Scientist: The target is a HicB-like antitoxin domain protein from Chloroflexota. What is the site like?

Colleague: It spans strands, neighbouring helices and loops, mixing nonpolar and charged side chains. All structures and binding effects here are computed, not measured.

Scientist: The target sequence is MNMFTFTGILIREDQGYSSLCPELDIASVGKTPQEAKAMLLEAAALHLEGAIEDGLPYLRPVPVEADPRITEPDKVTEVFRFKVDVAVHAYA

The starting binder, a nanobody, is QVQLVESGGGLVQAGGSLRLSCAASGFTSGIKAMGWYRQAPGKEREFVAAILGFSDRTYYADSVKGRFTISRDNAKNTVYLQMNSLKPEDTAVYYCAVARGGVSFYVGGVDYWGQGTQVTVSS

This is the structural model for those sequences.
């Protein structure tokens, strides 16, 4: 079992919320906080599966100048932790 | 029913510019991200740029930062890629992409692809 733990950042937008995982440099959006979080988790799972399947690095940490916790803290409404379970299979 | 229509590709000399467009139609649920990927001959398809569905947040591959700009027409499901200071290594087929889950730097996160438009940069 491969459990990955990452950071989610929820950001208020005019039409809803955006979500960012700073360790993976992935992002999504939703009209509610719950949707934005759910979409981020889905994006993270797809990202990890794709990177691992292709033997590519999956970590892409955002630099400080692109981190909303630094650049626009007034828009950050939540910082949370989430886990992704990725099944790994060997193939010939 | 679902369609992604690219336009704007062509031949240009190094240092030149092109603007790509992609119009998305036939989607019944919200689009979370739209973007561009490219594939050069003999290489794997790679991420170029993306924009979130209703945010001004944009994402770029390191190789194009400062040269390419992605934008969105708020009245339409249309995105643009302004490509400036083009180099021969930018030569590729450029694909419009829609992801209903969010931005990903790998092709596995893309739900729908366009047909592609050729960009050729001569030296």
């Amino acid at each position: 079992m491969n459990m990955f733990t990452f950071t989610g950042i929820l950001i208020r937008e005019d039409q809803g919320y955006s979500s960012l995982c700073p360790e993976l440099d992935i992002a999504s959006v939703g009209k509610t906080p719950q949707e934005a979080k759910a979409m981020l988790l889905e994006a993270a799972a797809l990202h990890l599966e794709g990177a691992i399947e292709d033997g590519l690095p999956y970590l892409r940490p955002v630099p400080v100048e692109a981190d909303p916790r630094i650049t626009e803290p007034d828009k950050v409404t939540e910082v949370f932790r989430f886990k992704v379970d990725v099944a790994v299979h060997a193939y010939a | 029913q679902v369609q992604l229509v690219e336009s704007g590709g062509g031949l240009v000399q190094a240092g030149g510019s092109l603007r790509l467009s992609c119009a998305a139609s036939g989607f019944t649920s919200g689009i979370k991200a739209m973007g561009w990927y490219r594939q050069a001959p003999g290489k794997e398809r790679e991420f170029v740029a993306a924009i979130l569905g209703f945010s001004d947040r944009t994402y770029y591959a390191d190789s194009v930062k400062g040269r390419f700009t992605i934008s969105r027409d708020n009245a339409k499901n249309t995105v643009y890629l302004q490509m400036n200071s083009l180099k021969p290594e930018d030569t590729a087929v450029y694909y419009c992409a829609v992801a209903r889950g969010g931005v990903s730097f790998y092709v596995g996160g893309v739900d729908y692809w366009g047909q592609g438009t050729q960009v050729t940069v001569s030296s």

Numbering runs sequentially along each chain, not by an antibody scheme. My claim for the first step: Y106L binds better than the start. Agree?

Colleague: Disagree; it's predicted to bind worse. Y106, in CDR3, lies against target H47, A51 and L56 and hydrogen-bonds to the P57 backbone. Leucine lacks both ring and hydroxyl, which may be why it gives no reliable pose.

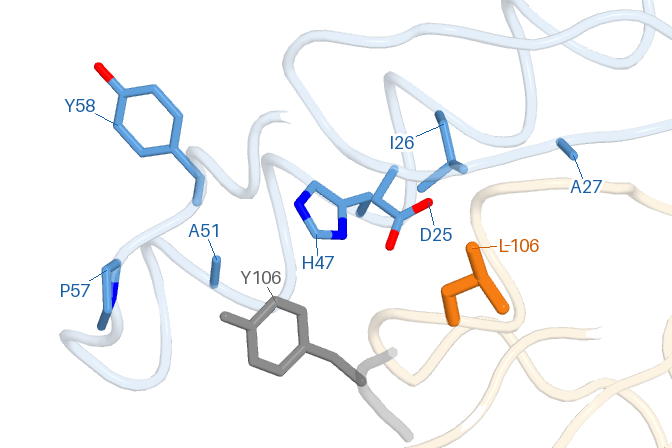
Y106L overlaid on the earlier pose near target H47, A51 and P57, with the old side chain gray, the new orange and the target blue. Only one of the repeated predictions is pictured each time, with dashes for its possible hydrogen bonds; the description keeps to bonds found in a majority of the models.

Scientist: How would you classify binding after S55T/R57H?

Colleague: Greatly decreased, by prediction, with no trustworthy pose. In CDR2, S55 hydrogen-bonds to target E13, while R57 forms salt bridges with E13 and E72. Shorter, mostly neutral histidine probably can't replace arginine, though both mutations are suspects.

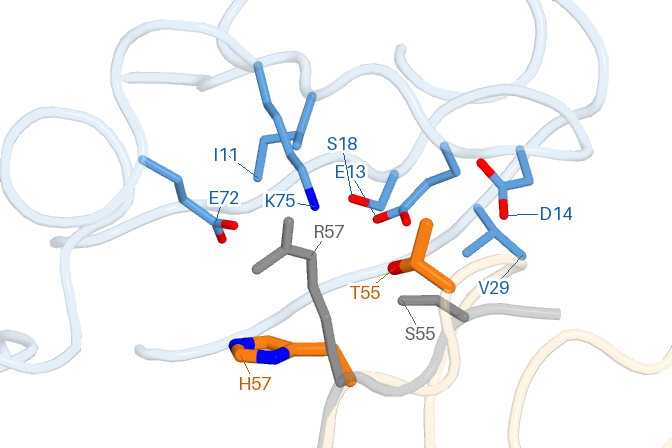
S55T/R57H overlaid on the earlier pose near target E13, S18 and E72.

Scientist: Rate F105W/G108H, in CDR3.

Colleague: Beneficial, most likely. Tryptophan keeps phenylalanine's contacts with target D25 and R60, adds H47 and L59, and hydrogen-bonds to the L24 backbone. G108 only grazed target L46, whereas histidine hydrogen-bonds to D54 and the G50 backbone. Either could help, and both are carried forward.

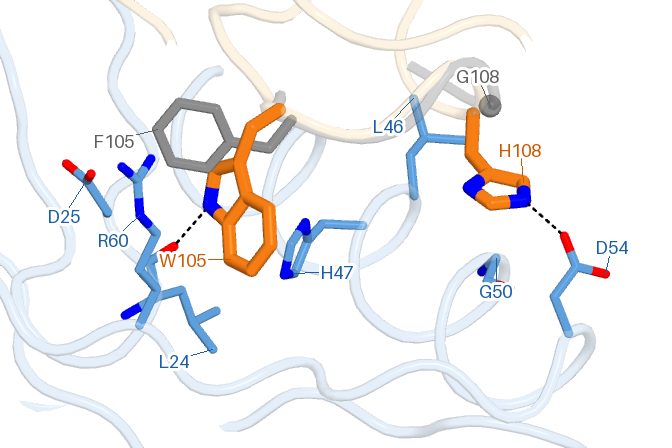
F105W/G108H with target L24, D25, G50, D54 and R60.

Scientist: Does binding rise after F54L/Y106G?

Colleague: No, it's predicted to fall below the best design so far. In CDR2, leucine keeps target V29 and G30 but trades Q15 and G16 for K31. Glycine loses all of Y106's steady contacts, plausibly the greater cost.

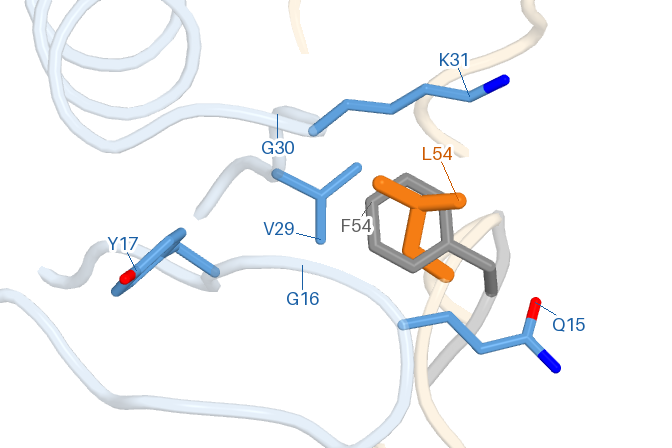
F54L with target Q15, G16, V29, G30 and K31.

Scientist: Suppose we introduce L52N/H108S. Is binding predicted to drop?

Colleague: Yes, sharply. L52, in CDR2, covers target strand residues A27, S28 and V29; polar asparagine retains only V29. Serine loses H108's hydrogen bonds and just brushes target L46. Both losses may contribute.

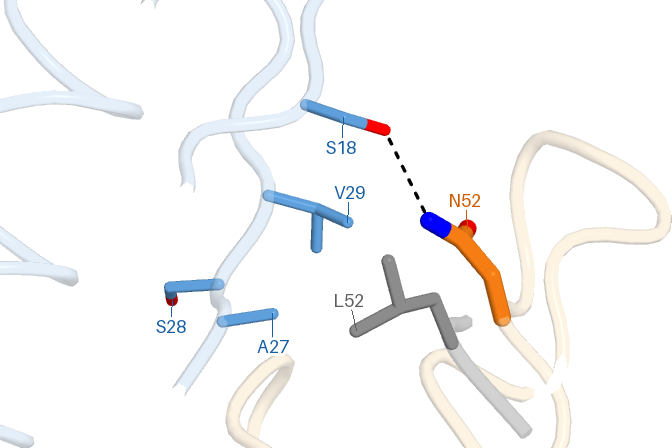
L52N with target A27, S28 and V29.

Scientist: Describe the change in affinity with V103L/Y106F.

Colleague: Predicted affinity falls steeply, and the pose becomes uncertain. V103, in CDR3, pairs backbone to backbone with target A27, which leucine could in principle also do. Phenylalanine lacks the hydroxyl that bonds to target P57. Their effects can't be separated.

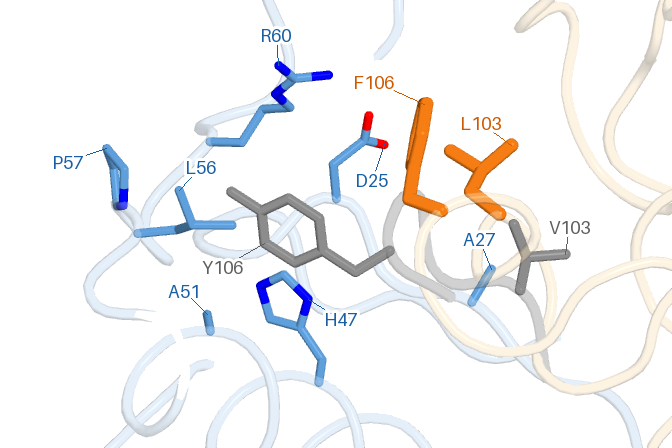
V103L/Y106F with target A27, H47, L56 and P57.

Scientist: I claim G102E/V103M beats the best design so far. Agree?

Colleague: Disagree; it's predicted to bind far worse, with no dependable pose. G102 sits lightly against target A27, S28 and A43. Glutamate might crowd that space and disturb the backbone pairing next door, but methionine could share the blame.

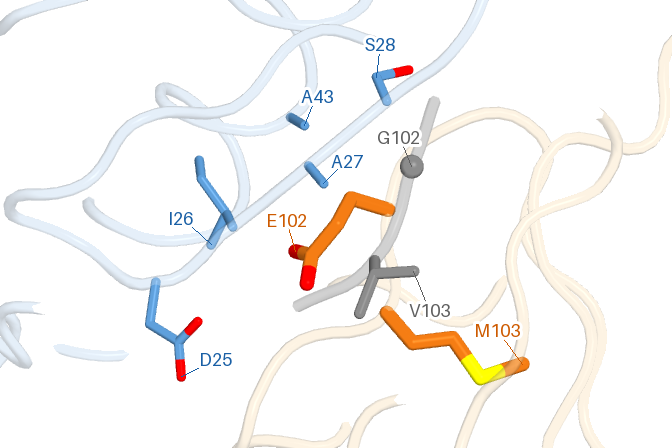
G102E/V103M with target A27, S28 and A43.

Scientist: Is binding increased, decreased or unchanged by F54I/H108I?

Colleague: Decreased, in the prediction. I54 gives up target Q15 and G30 while picking up Y17. I108 touches target H47, but its side chain can't hydrogen-bond to G50 or D54 as histidine does. Either shift could matter.

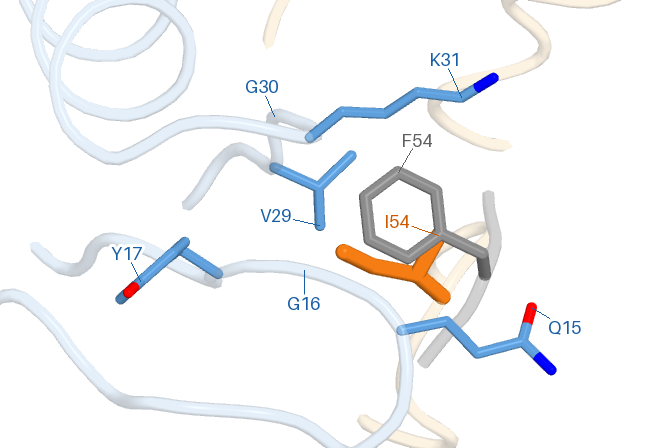
F54I with target Q15, Y17, V29 and G30.

Scientist: How do you rate L52M/W105F?

Colleague: Harmful, most likely. Methionine keeps target S28 and V29 but loses A27. Returning to F105 surrenders target H47, L59 and the hydrogen bond to L24, so coverage shrinks at both positions.

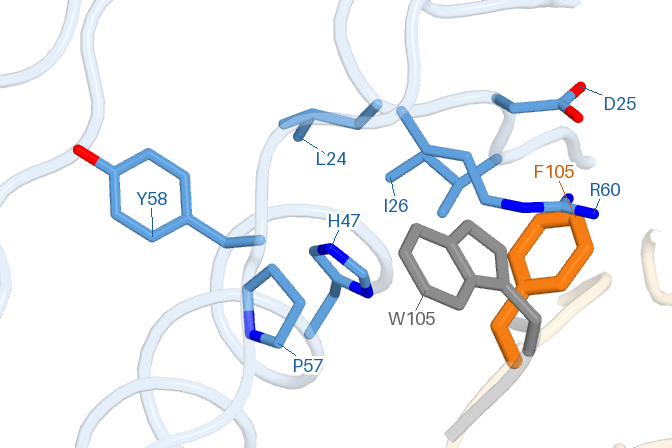
W105F with target L24, D25, H47 and R60.

Scientist: Does L52D/Y106P raise binding?

Colleague: No, predicted binding falls a long way, and no credible pose emerges. Aspartate puts charge where leucine covers target A27 and V29, while proline removes the tyrosine ring and constrains CDR3. Either might be disruptive.

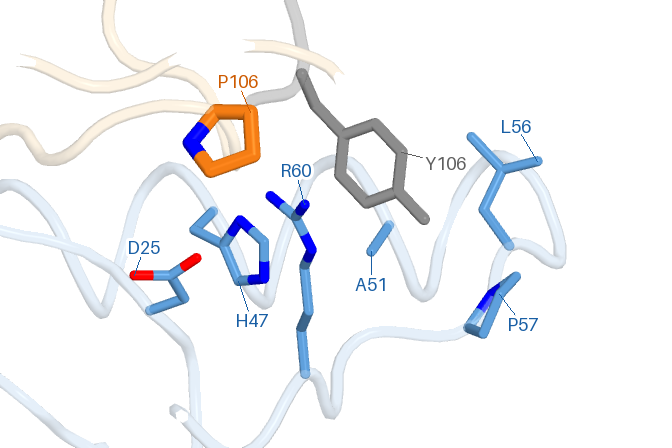
Y106P overlaid on the earlier pose near target H47, A51, L56 and P57.

Scientist: Assume W105Q/Y106F. Is a drop predicted?

Colleague: Yes, a large one, leaving the binder's placement unclear. Glutamine removes the broad ring lying against target D25, H47 and R60, and phenylalanine can't keep the hydroxyl bond to P57. Weakening neighbouring contacts together may loosen the loop.

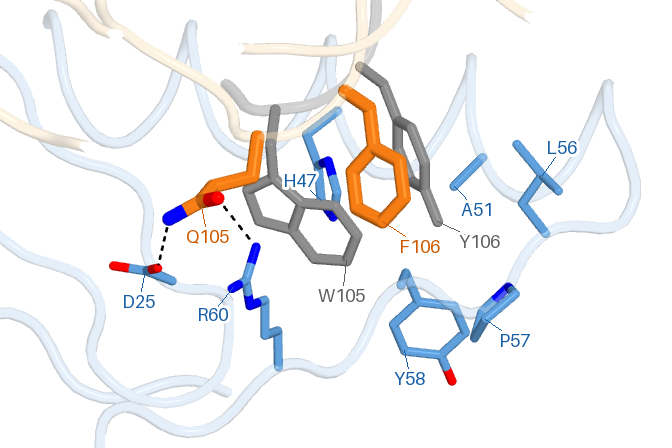
W105Q/Y106F with target D25, H47, P57 and R60.

Scientist: What happens to affinity with W105G/Y106F?

Colleague: Predicted affinity plunges, again without a convincing pose. Glycine leaves no side chain for target D25 and R60. Every variant with Y106F has fared badly, casting suspicion on it, but it always comes with another mutation.

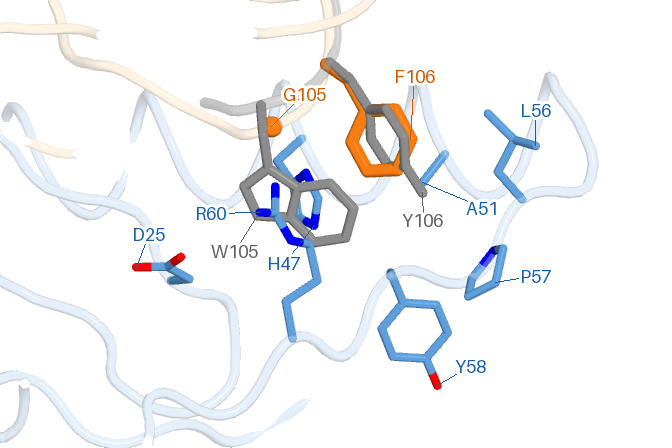
W105G/Y106F with target D25, H47, P57 and R60.

Scientist: Next claim: G101H improves on the best design so far. Agree?

Colleague: Agree, it's predicted to bind better, and it stays. This CDR3 residue keeps its backbone hydrogen bond to target S28, while the new ring reaches helix residues E42, A43 and L46. As a lone mutation it earns the credit, probably by filling unused space.

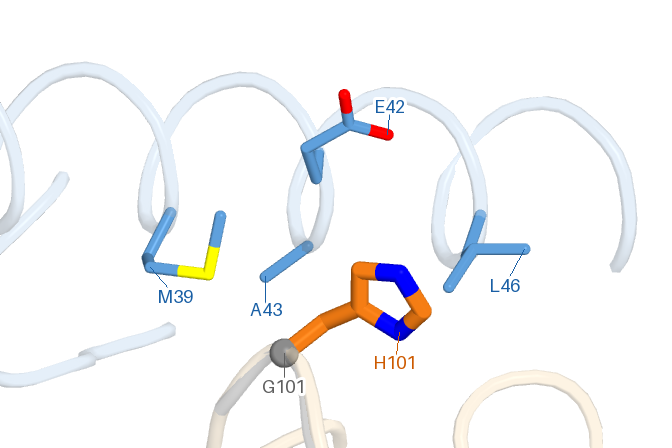
G101H with target M39, E42, A43 and L46.

Scientist: Classify the effect of V103I/W105R on binding.

Colleague: Increased, by prediction, so both are kept. Isoleucine preserves the backbone pairing with target A27. Arginine gives up tryptophan's hydrogen bonds and its contact with target H47, but forms a salt bridge with D25. That may outweigh repulsion from nearby target R60, though neither mutation is isolated.

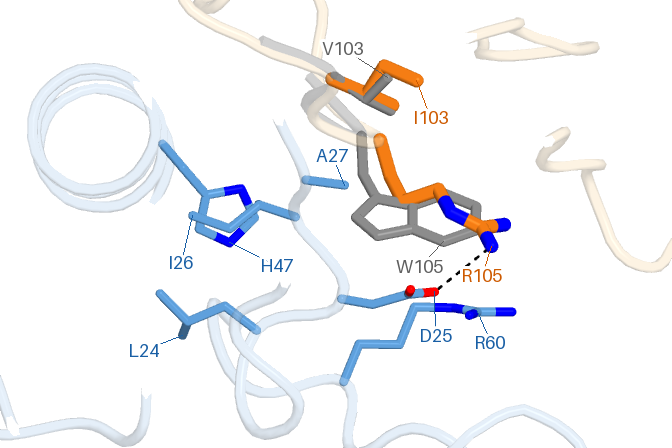
V103I/W105R with target D25, A27 and R60.

Scientist: Rate G53S/S55I, in CDR2.

Colleague: Beneficial, most likely, and both go forward. Position 53 only skims target V29 before and after. I55 exchanges serine's hydrogen bond to target E13 for packing against E13 and V29. That nonpolar cover may help, but some contacts elsewhere disappear, so the explanation is incomplete.

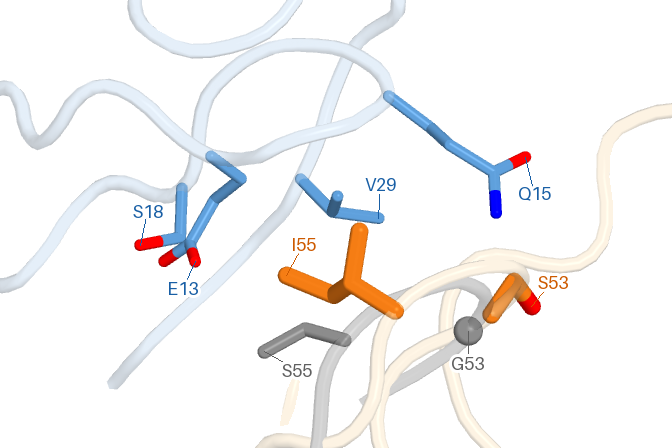
G53S/S55I with target E13, Q15 and V29.

Scientist: Does binding rise with G102R/I103V?

Colleague: No, it's predicted to fall heavily. V103 keeps the backbone pairing. Arginine reaches target A43, L46 and H47, well beyond glycine, but binder H101 loses target A43, S104 its bond to H47, and Y106 its contact with A51. Bulk at 102 seems to displace its neighbours.

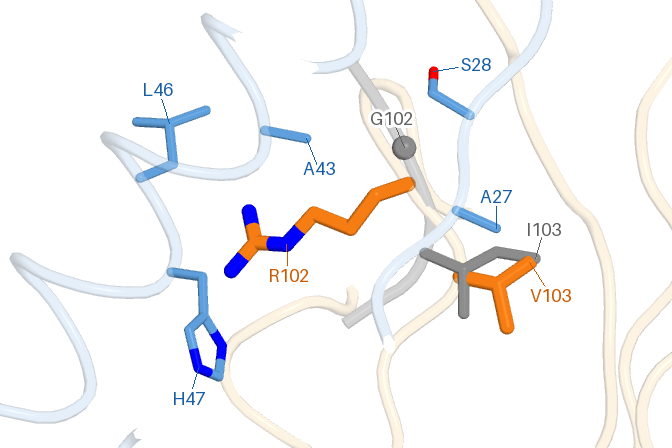
G102R/I103V with target A27, A43, L46 and H47.

Scientist: Suppose we make I103F. Is binding predicted to drop?

Colleague: No, it's predicted to stay about level, so I103 remains. Both residues pair with target A27 through the backbone, and the ring adds no steady contact, which suggests the main chain does the work.

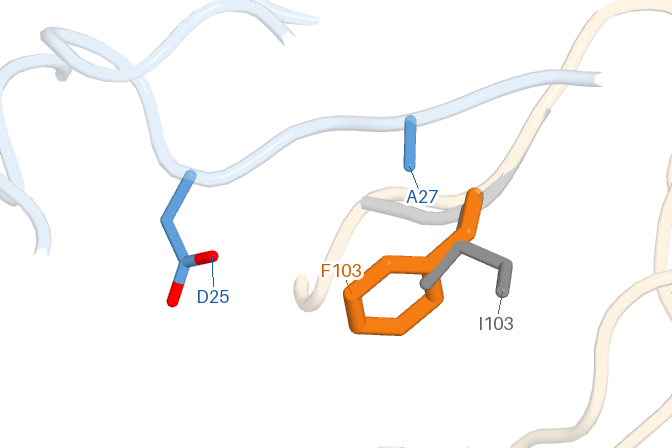
I103F with target D25 and A27.

Scientist: Describe the affinity change from S53G/R105L.

Colleague: Predicted affinity falls. Position 53 still only grazes target V29. Leucine touches target R60 without the charge repulsion, but forfeits the salt bridge to D25. That loss is the likelier cause, though S53G could contribute.

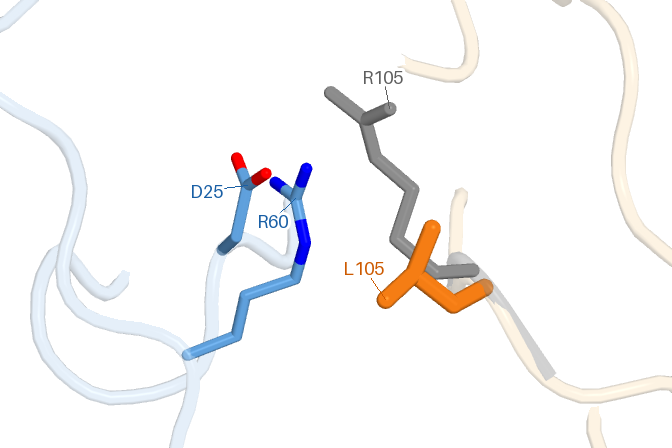
R105L with target D25 and R60.

Scientist: Which design comes out best overall?

Colleague: The one carrying G53S/S55I/G101H/V103I/F105R/G108H. It has a confidently modelled interface and is predicted to bind far better than the start.

Its sequence is QVQLVESGGGLVQAGGSLRLSCAASGFTSGIKAMGWYRQAPGKEREFVAAILSFIDRTYYADSVKGRFTISRDNAKNTVYLQMNSLKPEDTAVYYCAVARHGISRYVHGVDYWGQGTQVTVSS

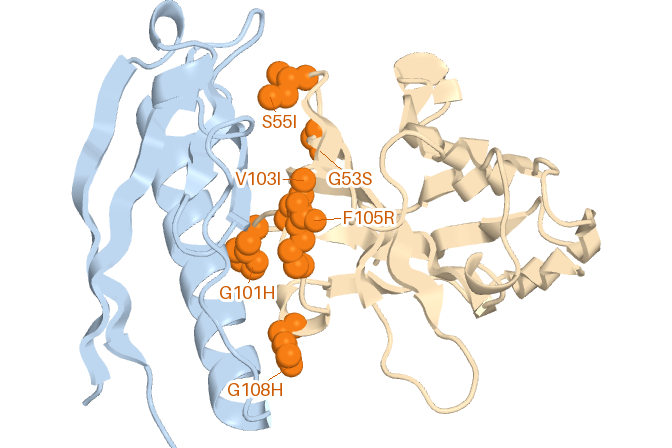
The final complex, target pale blue and binder pale orange, with side chains that differ from the start as orange spheres.

Scientist: So what does this target want from a binder?

Colleague: The predictions favor a CDR3 whose backbone bonds to target S28 and A27 through positions 101 and 103, with glycine between them. Isoleucine and phenylalanine do about equally well at 103. They favor histidine at 101 against the helix, tyrosine at 106 for target H47 through P57, arginine at 105 for target D25, and histidine at 108 for target D54.

In CDR2, they favor nonpolar L52, F54 and I55 around target V29, with R57 facing target E13 and E72. Binder K32 and D62, never mutated, add salt bridges to target E35 and R60.

They argue against replacing Y106 or R57, placing large charged residues at 102, or making 52 polar. Most of these preferences rest on paired mutations; the clearest single-mutation evidence supports H101 and Y106.